# Designing a minibinder against a Burkholderia peptidase inhibitor

The target is a peptidase inhibitor I78 family protein from Burkholderia ubonensis.

Target sequence: MLKFLTPLILAAASTLAHAQPTEAAALPTLDQCTSFSQTLLNAPYGDDIAAKAKEHKLTVRVVSRDKQRFPVTMDYRTDRVNLHIKDGRVDKALCG

Starting binder: GPHDEYYSAEEPSLARLRRFLRRVVRIARREGRARAIAELEDRADGYARQYGDPEKVRLVRRYIRELQ

Modelled complex:
Amino acid sequence: MLKFLTPLILAAASTLAHAQPTEAAALPTLDQCTSFSQTLLNAPYGDDIAAKAKEHKLTVRVVSRDKQRFPVTMDYRTDRVNLHIKDGRVDKALCG
Amino acid sequence: GPHDEYYSAEEPSLARLRRFLRRVVRIARREGRARAIAELEDRADGYARQYGDPEKVRLVRRYIRELQ
Repeated sequence: MLKFLTPLILAAASTLAHAQPTEAAALPTLDQCTSFSQTLLNAPYGDDIAAKAKEHKLTVRVVSRDKQRFPVTMDYRTDRVNLHIKDGRVDKALCG
Repeated sequence: GPHDEYYSAEEPSLARLRRFLRRVVRIARREGRARAIAELEDRADGYARQYGDPEKVRLVRRYIRELQ
């Protein structure tokens, strides 16, 4: 007396990776810029800050140092960090 | 280049400042008002301390109030 009932369910695995269209590189959002800028607070100001920003597709500019304010362009950008330096450290960092 | 941003700024005309402020308000409504207010407060302080320009200070502060 021999009854073999073997339900064989073979799931065909789709091995194709999800192919997402590559979009053109977008500029950072204001939120991404702001999140990065907070990591700069109290850091010593030096050439490494510009290099770190570049890794995030951001630029930096120093808009004040101690009591001196520098003239800056009249534009507002979501991909630029405006640095205020006090005693050689980043005192304030605002995106715009 | 990055150094151009320090030295290319002339004292803006009132009309140019208005256009800038309208752009900031547009972006702030989409991306966050608090961040834009902080930047505009810093700019108003610059007009007060660096240039002694109360008309431009008032204009910037009017746009800050619009965001609040």

Every structure and binding effect described here is a computational prediction, not a measurement.

## D4F/R35A/E39M

In the starting binder, loop residue D4 has no lasting target contact. On helix 2, R35 touches target L30 and T34 and forms a salt bridge with D31, while E39 rests on target Y76. Should we expect D4F/R35A/E39M to leave binding intact, or change it?

Change it, much for the better, by prediction. F4 stays free, A35 keeps only target L30, and M39 lies against target Y76. Methionine may suit that aromatic ring better than a carboxylate does, but no single replacement can take the credit. This variant becomes the current lead.

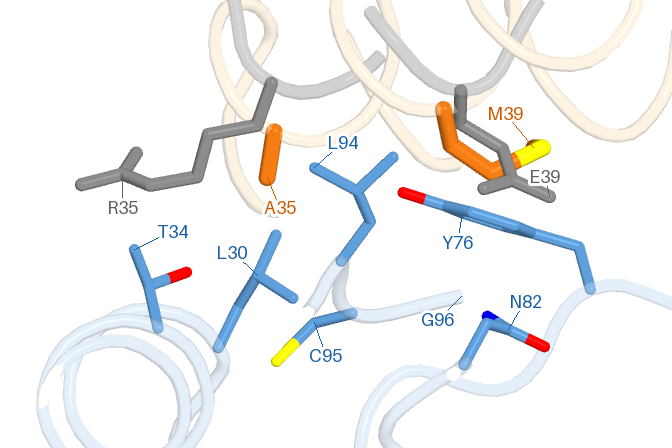
R35A and E39M near target L30, T34 and Y76, with old side chains gray, new ones orange and target residues blue. Each close-up shows one of several predicted models, with close polar atoms joined by dashes; some don't hold up in repeat predictions, and the text doesn't count them.

## G1R/G32F/R43H

In the binder's loops, G1 has no settled partner and G32 grazes target L30. On helix 2, R43 sits near the like-charged target R61. What is the expected outcome of G1R/G32F/R43H relative to the current lead?

Binding is likely much impaired, and no reliable bound arrangement emerges. Any relief of charge repulsion is apparently outweighed, though the responsible replacement is unclear.

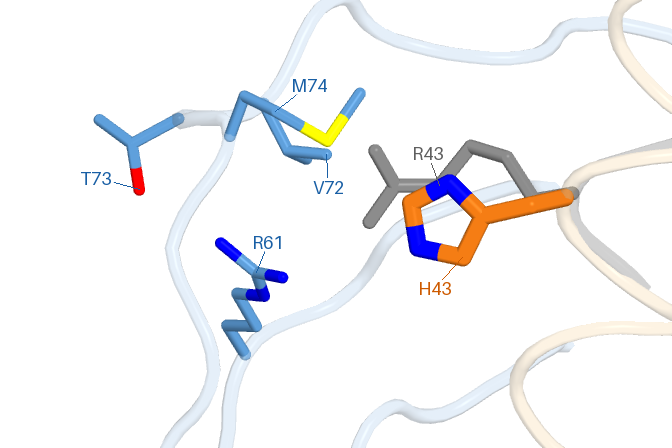
R43H near target R61, T73 and M74.

## A36I

Binder A36, on helix 2, only brushes target Y76. Does A36I improve or worsen binding?

It is predicted to worsen it. I36 does press against Y76, but its branched side chain may crowd a ring that other binder residues already surround.

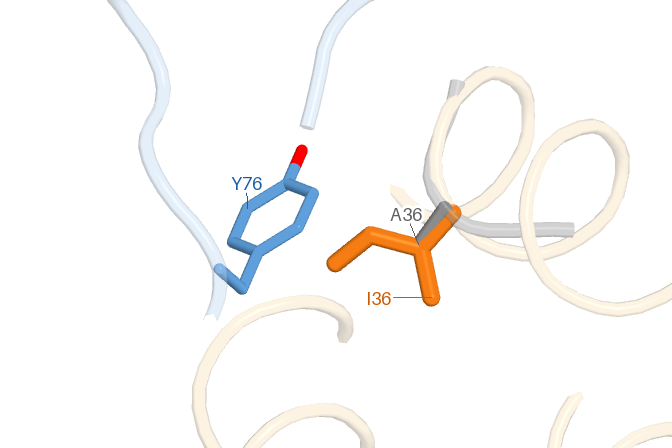
A36I beside target Y76.

## A35K

Binder A35 rests on target L30. Could A35K give a tighter hold?

No, the modelled hold is looser. K35 reaches target L30 and T34 and restores the salt bridge to D31. Immobilizing and partly desolvating a long, charged side chain may cost more than these contacts return.

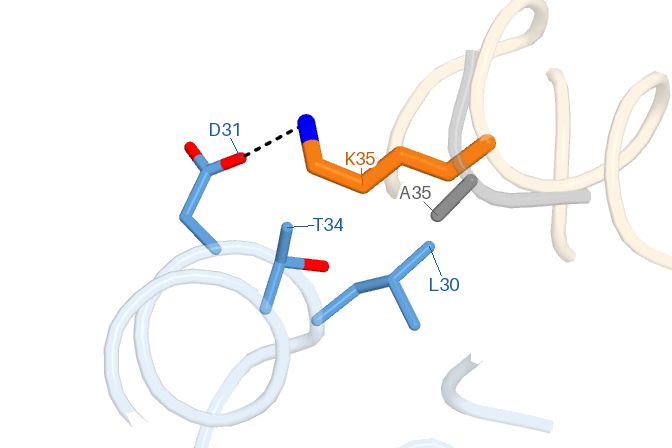
A35K with target L30, D31 and T34.

## G1Y

G1, at the binder's N-terminus, makes no persistent target contact. Briefly, what does G1Y do to binding?

It greatly impairs predicted binding. Y1 finds no stable partner either, and the binder shifts on the target. The contacts do not explain the loss.

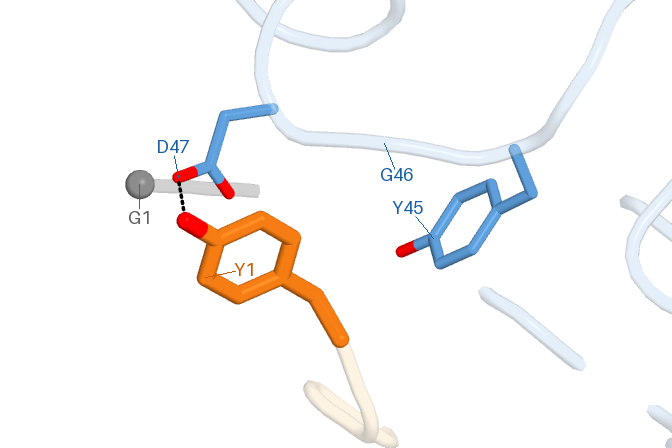
G1Y near target Y45, G46 and D47, with the old binder laid onto the new pose.

## F20K

Binder F20, on helix 1, lies across target M74, D75 and Y76. Does F20K represent an improvement in binding?

No, a predicted regression. K20 retains only M74, and new contacts elsewhere do not compensate. A broad aromatic ring probably covers this target loop better than a narrow, charged chain.

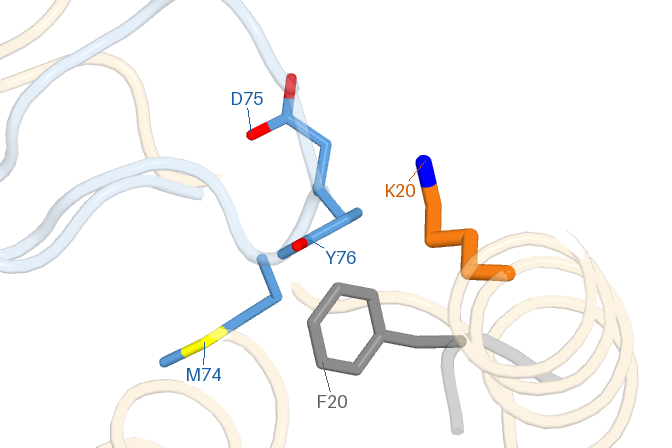
F20K against target M74, D75 and Y76.

## Y47L

Binder Y47, on helix 2, scarcely meets target M74. Should we expect Y47L to change binding?

Yes, with a large computed gain. L47 nestles against M74, while binder R23 engages target Y76 and binder I27 reaches target T78. The smaller hydrophobic side chain probably fits the methionine better, letting helix 1 settle too. Y47L joins the current lead.

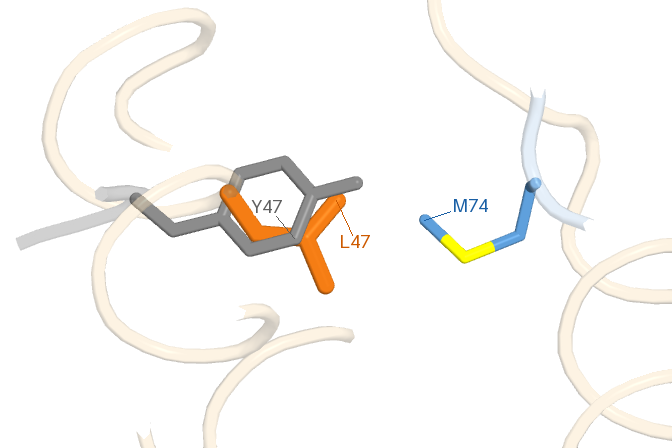
Y47L beside target M74.

## G1R/P2L/L17S

Binder G1 is unengaged, its neighbour P2 skims target Y45, and L17 on helix 1 contacts target M74. How should G1R/P2L/L17S compare with the current lead?

It likely binds far worse, with no dependable pose. Serine may leave M74 poorly covered, but the terminal replacements could also contribute.

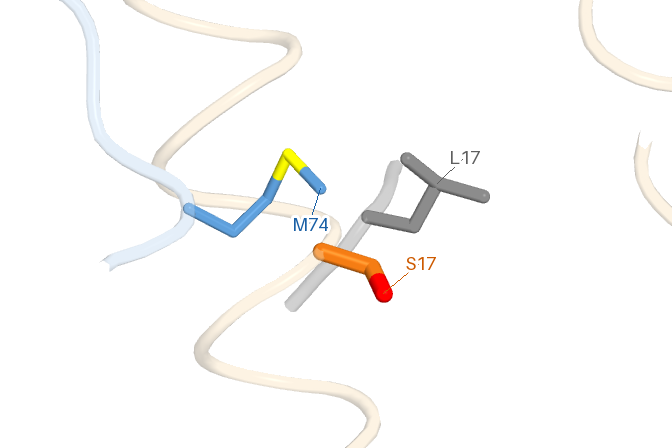
L17S near target M74, with the variant laid onto the earlier design's pose.

## P12Q/E31D/L47Q

The binder's loop residue P12 and helical L47 both touch target M74, while its loop residue E31 hydrogen-bonds to the backbone of target L30. Does P12Q/E31D/L47Q improve or worsen binding?

It worsens it sharply in the prediction, leaving the binder's placement uncertain. Polar glutamines may suit M74 poorly, and aspartate may fall short of L30, but these effects cannot be separated.

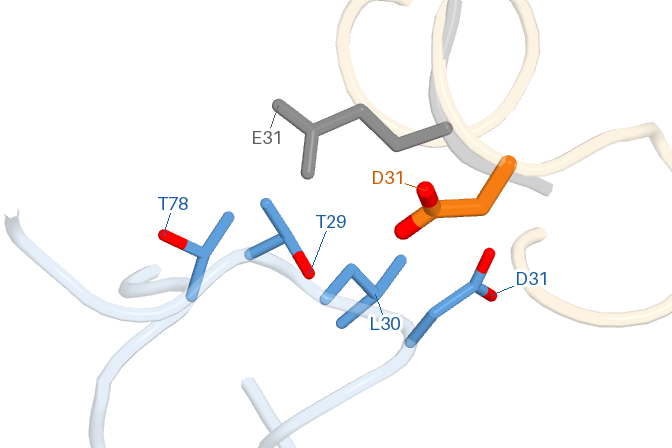
E31D near target L30 and D31, with the variant overlaid on the earlier design's pose.

## M39Y

Binder M39 leans on target Y76. Could M39Y tighten the hold?

No, a much looser hold is expected, and no convincing complex emerges. A rigid ring may not fit where flexible methionine does.

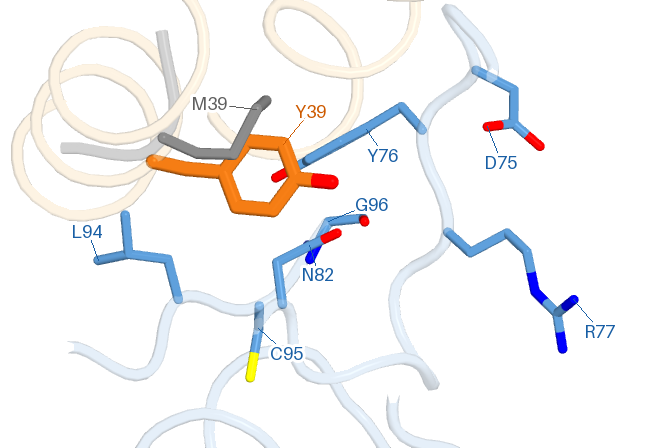
M39Y near target Y76, N82 and L94, with the variant placed on the earlier design's pose.

## D42E

On helix 2, binder D42 forms salt bridges with target R69 and K92, hydrogen-bonds to H84 and touches L94. What does D42E mean for binding?

A large predicted impairment. E42 keeps the R69 salt bridge and touches H84 and L94, but loses the K92 pairing and the hydrogen bond to H84. Since the charge is unchanged, the extra length probably fits this site less comfortably.

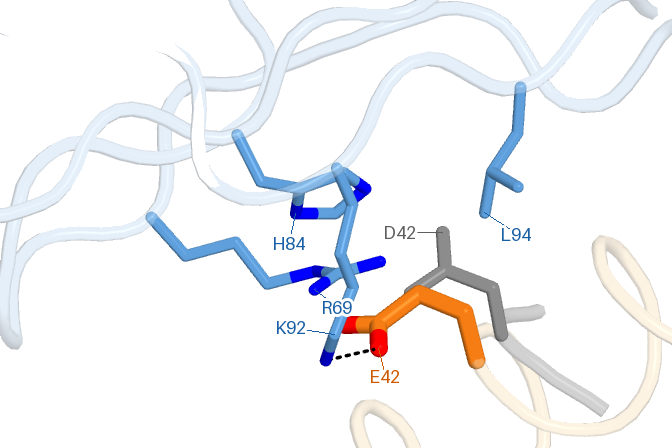
D42E among target R69, H84, K92 and L94.

## I27Y

Binder I27, on helix 1, sits against target Y76 and T78. Is I27Y an improvement?

No, it is a major regression in modelled binding. Y27 holds no lasting contact, the binder moves, and other helix 1 contacts with target M74 and Y76 disappear. Tyrosine is probably too bulky here.

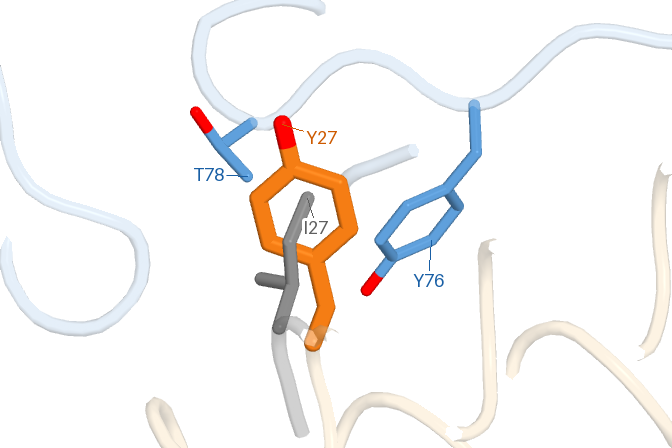
I27Y near target Y76 and T78.

## R16Y

Binder R16, on helix 1, lies along target M74. Should R16Y leave binding intact, or change it?

Leave it about intact, by prediction. Y16 still touches M74 and adds a hydrogen bond to its backbone, but binder R23 lets go of target Y76. Gain and loss may cancel, and the current lead keeps R16.

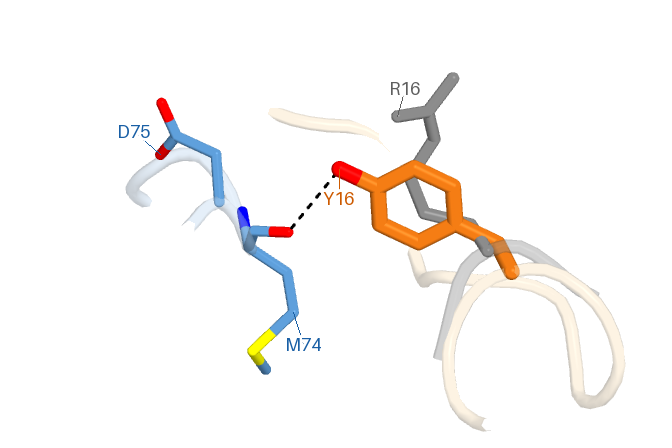
R16Y beside target M74 and D75.

## E5N/A35V/A38W

The binder's loop residue E5 grazes target V60. On helix 2, A35 contacts target L30 and A38 just reaches target L94. What outcome is expected from E5N/A35V/A38W?

Binding is likely far weaker than in the current lead, and the pose is unresolved. Added bulk on helix 2 may obstruct docking, though none of these replacements is tested alone.

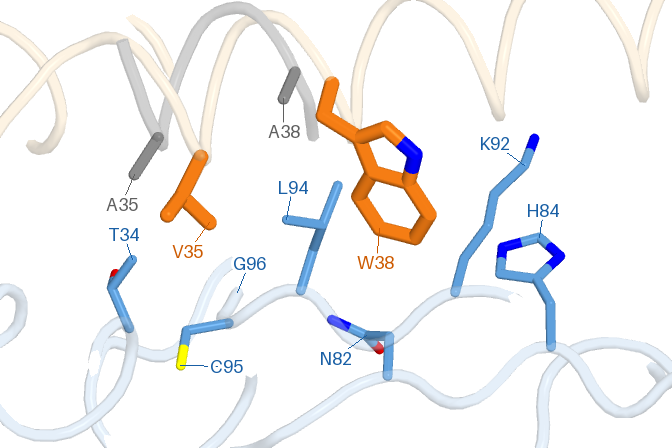
A38W and A35V near target T34, H84 and L94, with the variant laid onto the earlier design's pose.

## P2G

Binder P2 makes only glancing contact with target Y45. Does P2G improve or worsen binding?

It improves predicted binding. G2 has no steady partner, but binder Y6 gains hydrogen bonds with target T59, R61 and T73. A more flexible backbone may let the N-terminal loop lie along the target. P2G is carried into the current lead.

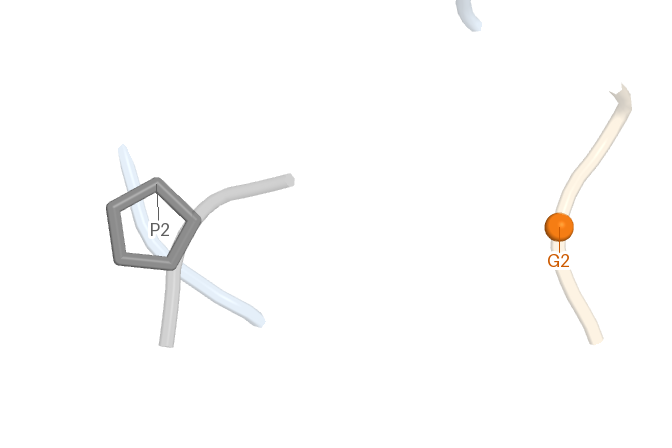
P2G, with the old binder laid onto the new pose and no target residue near enough to draw.

## A9Y

In the same binder loop, A9 lightly touches target P71. Could A9Y give a firmer hold?

No, the computed hold is far looser. Y9 settles on P71, but binder Y6 loses its hydrogen bonds to target T59 and R61. Accommodating the new ring may pull the loop out of position.

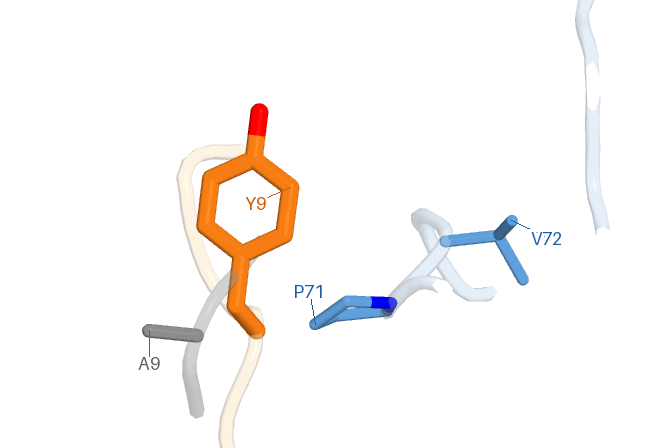
A9Y beside target P71 and V72.

## R16E/D42E/G46Q

Binder R16 touches target M74, D42 pairs with target R69 and K92, and G46 on helix 2 brushes target R69. In short, how does R16E/D42E/G46Q affect binding?

It impairs it, by prediction. E16 leaves M74, and Q46 only skims target F70, V72 and M74. Here E42 keeps both salt bridges and the hydrogen bond to target H84, so glutamate can make these contacts, perhaps at a cost nearby: binder Q50 loses target R69. The blame cannot be assigned to one replacement.

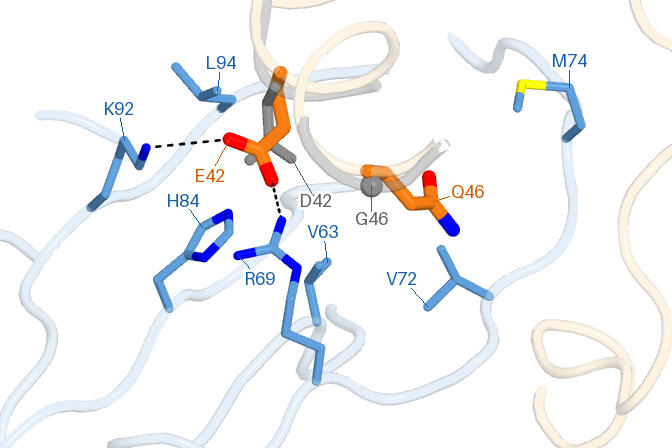
D42E and G46Q near target R69, M74, H84 and K92.

## The final design

The best design carries P2G/D4F/R35A/E39M/Y47L. It is predicted to bind far better than the start, with a confidently modelled interface.

Final sequence: GGHFEYYSAEEPSLARLRRFLRRVVRIARREGRAAAIAMLEDRADGLARQYGDPEKVRLVRRYIRELQ

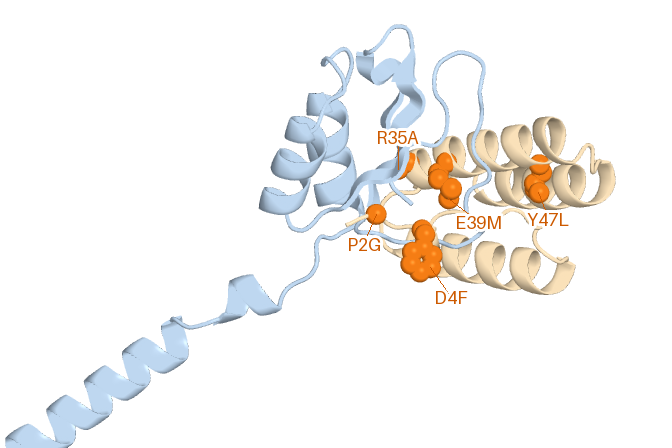
The whole final complex, with the target pale blue, the binder pale orange and side chains that differ from the start as orange spheres.

## What this target wants from a binder

The predictions favor close, largely hydrophobic packing around target M74 and Y76. Binder P12, R16, L17 and L47 surround the methionine, while R23, V24, I27 and M39 meet the tyrosine, and aromatic F20 spans both. Size appears to matter: isoleucine at 27, methionine at 39 and leucine at 47 each outperform tyrosine, although position 16 tolerates it.

For polar contacts, they favor a short aspartate at binder position 42, facing target R69, H84 and K92. They also favor glycine at positions 1 and 2 and alanine at 9, a combination in which binder Y6 hydrogen-bonds to target T59, R61 and T73.

They discourage lysine at binder positions 20 and 35 and extra bulk at 9 and 36. An added contact, even a salt bridge, can accompany weaker predicted binding, so judge each replacement by its effect on the whole interface.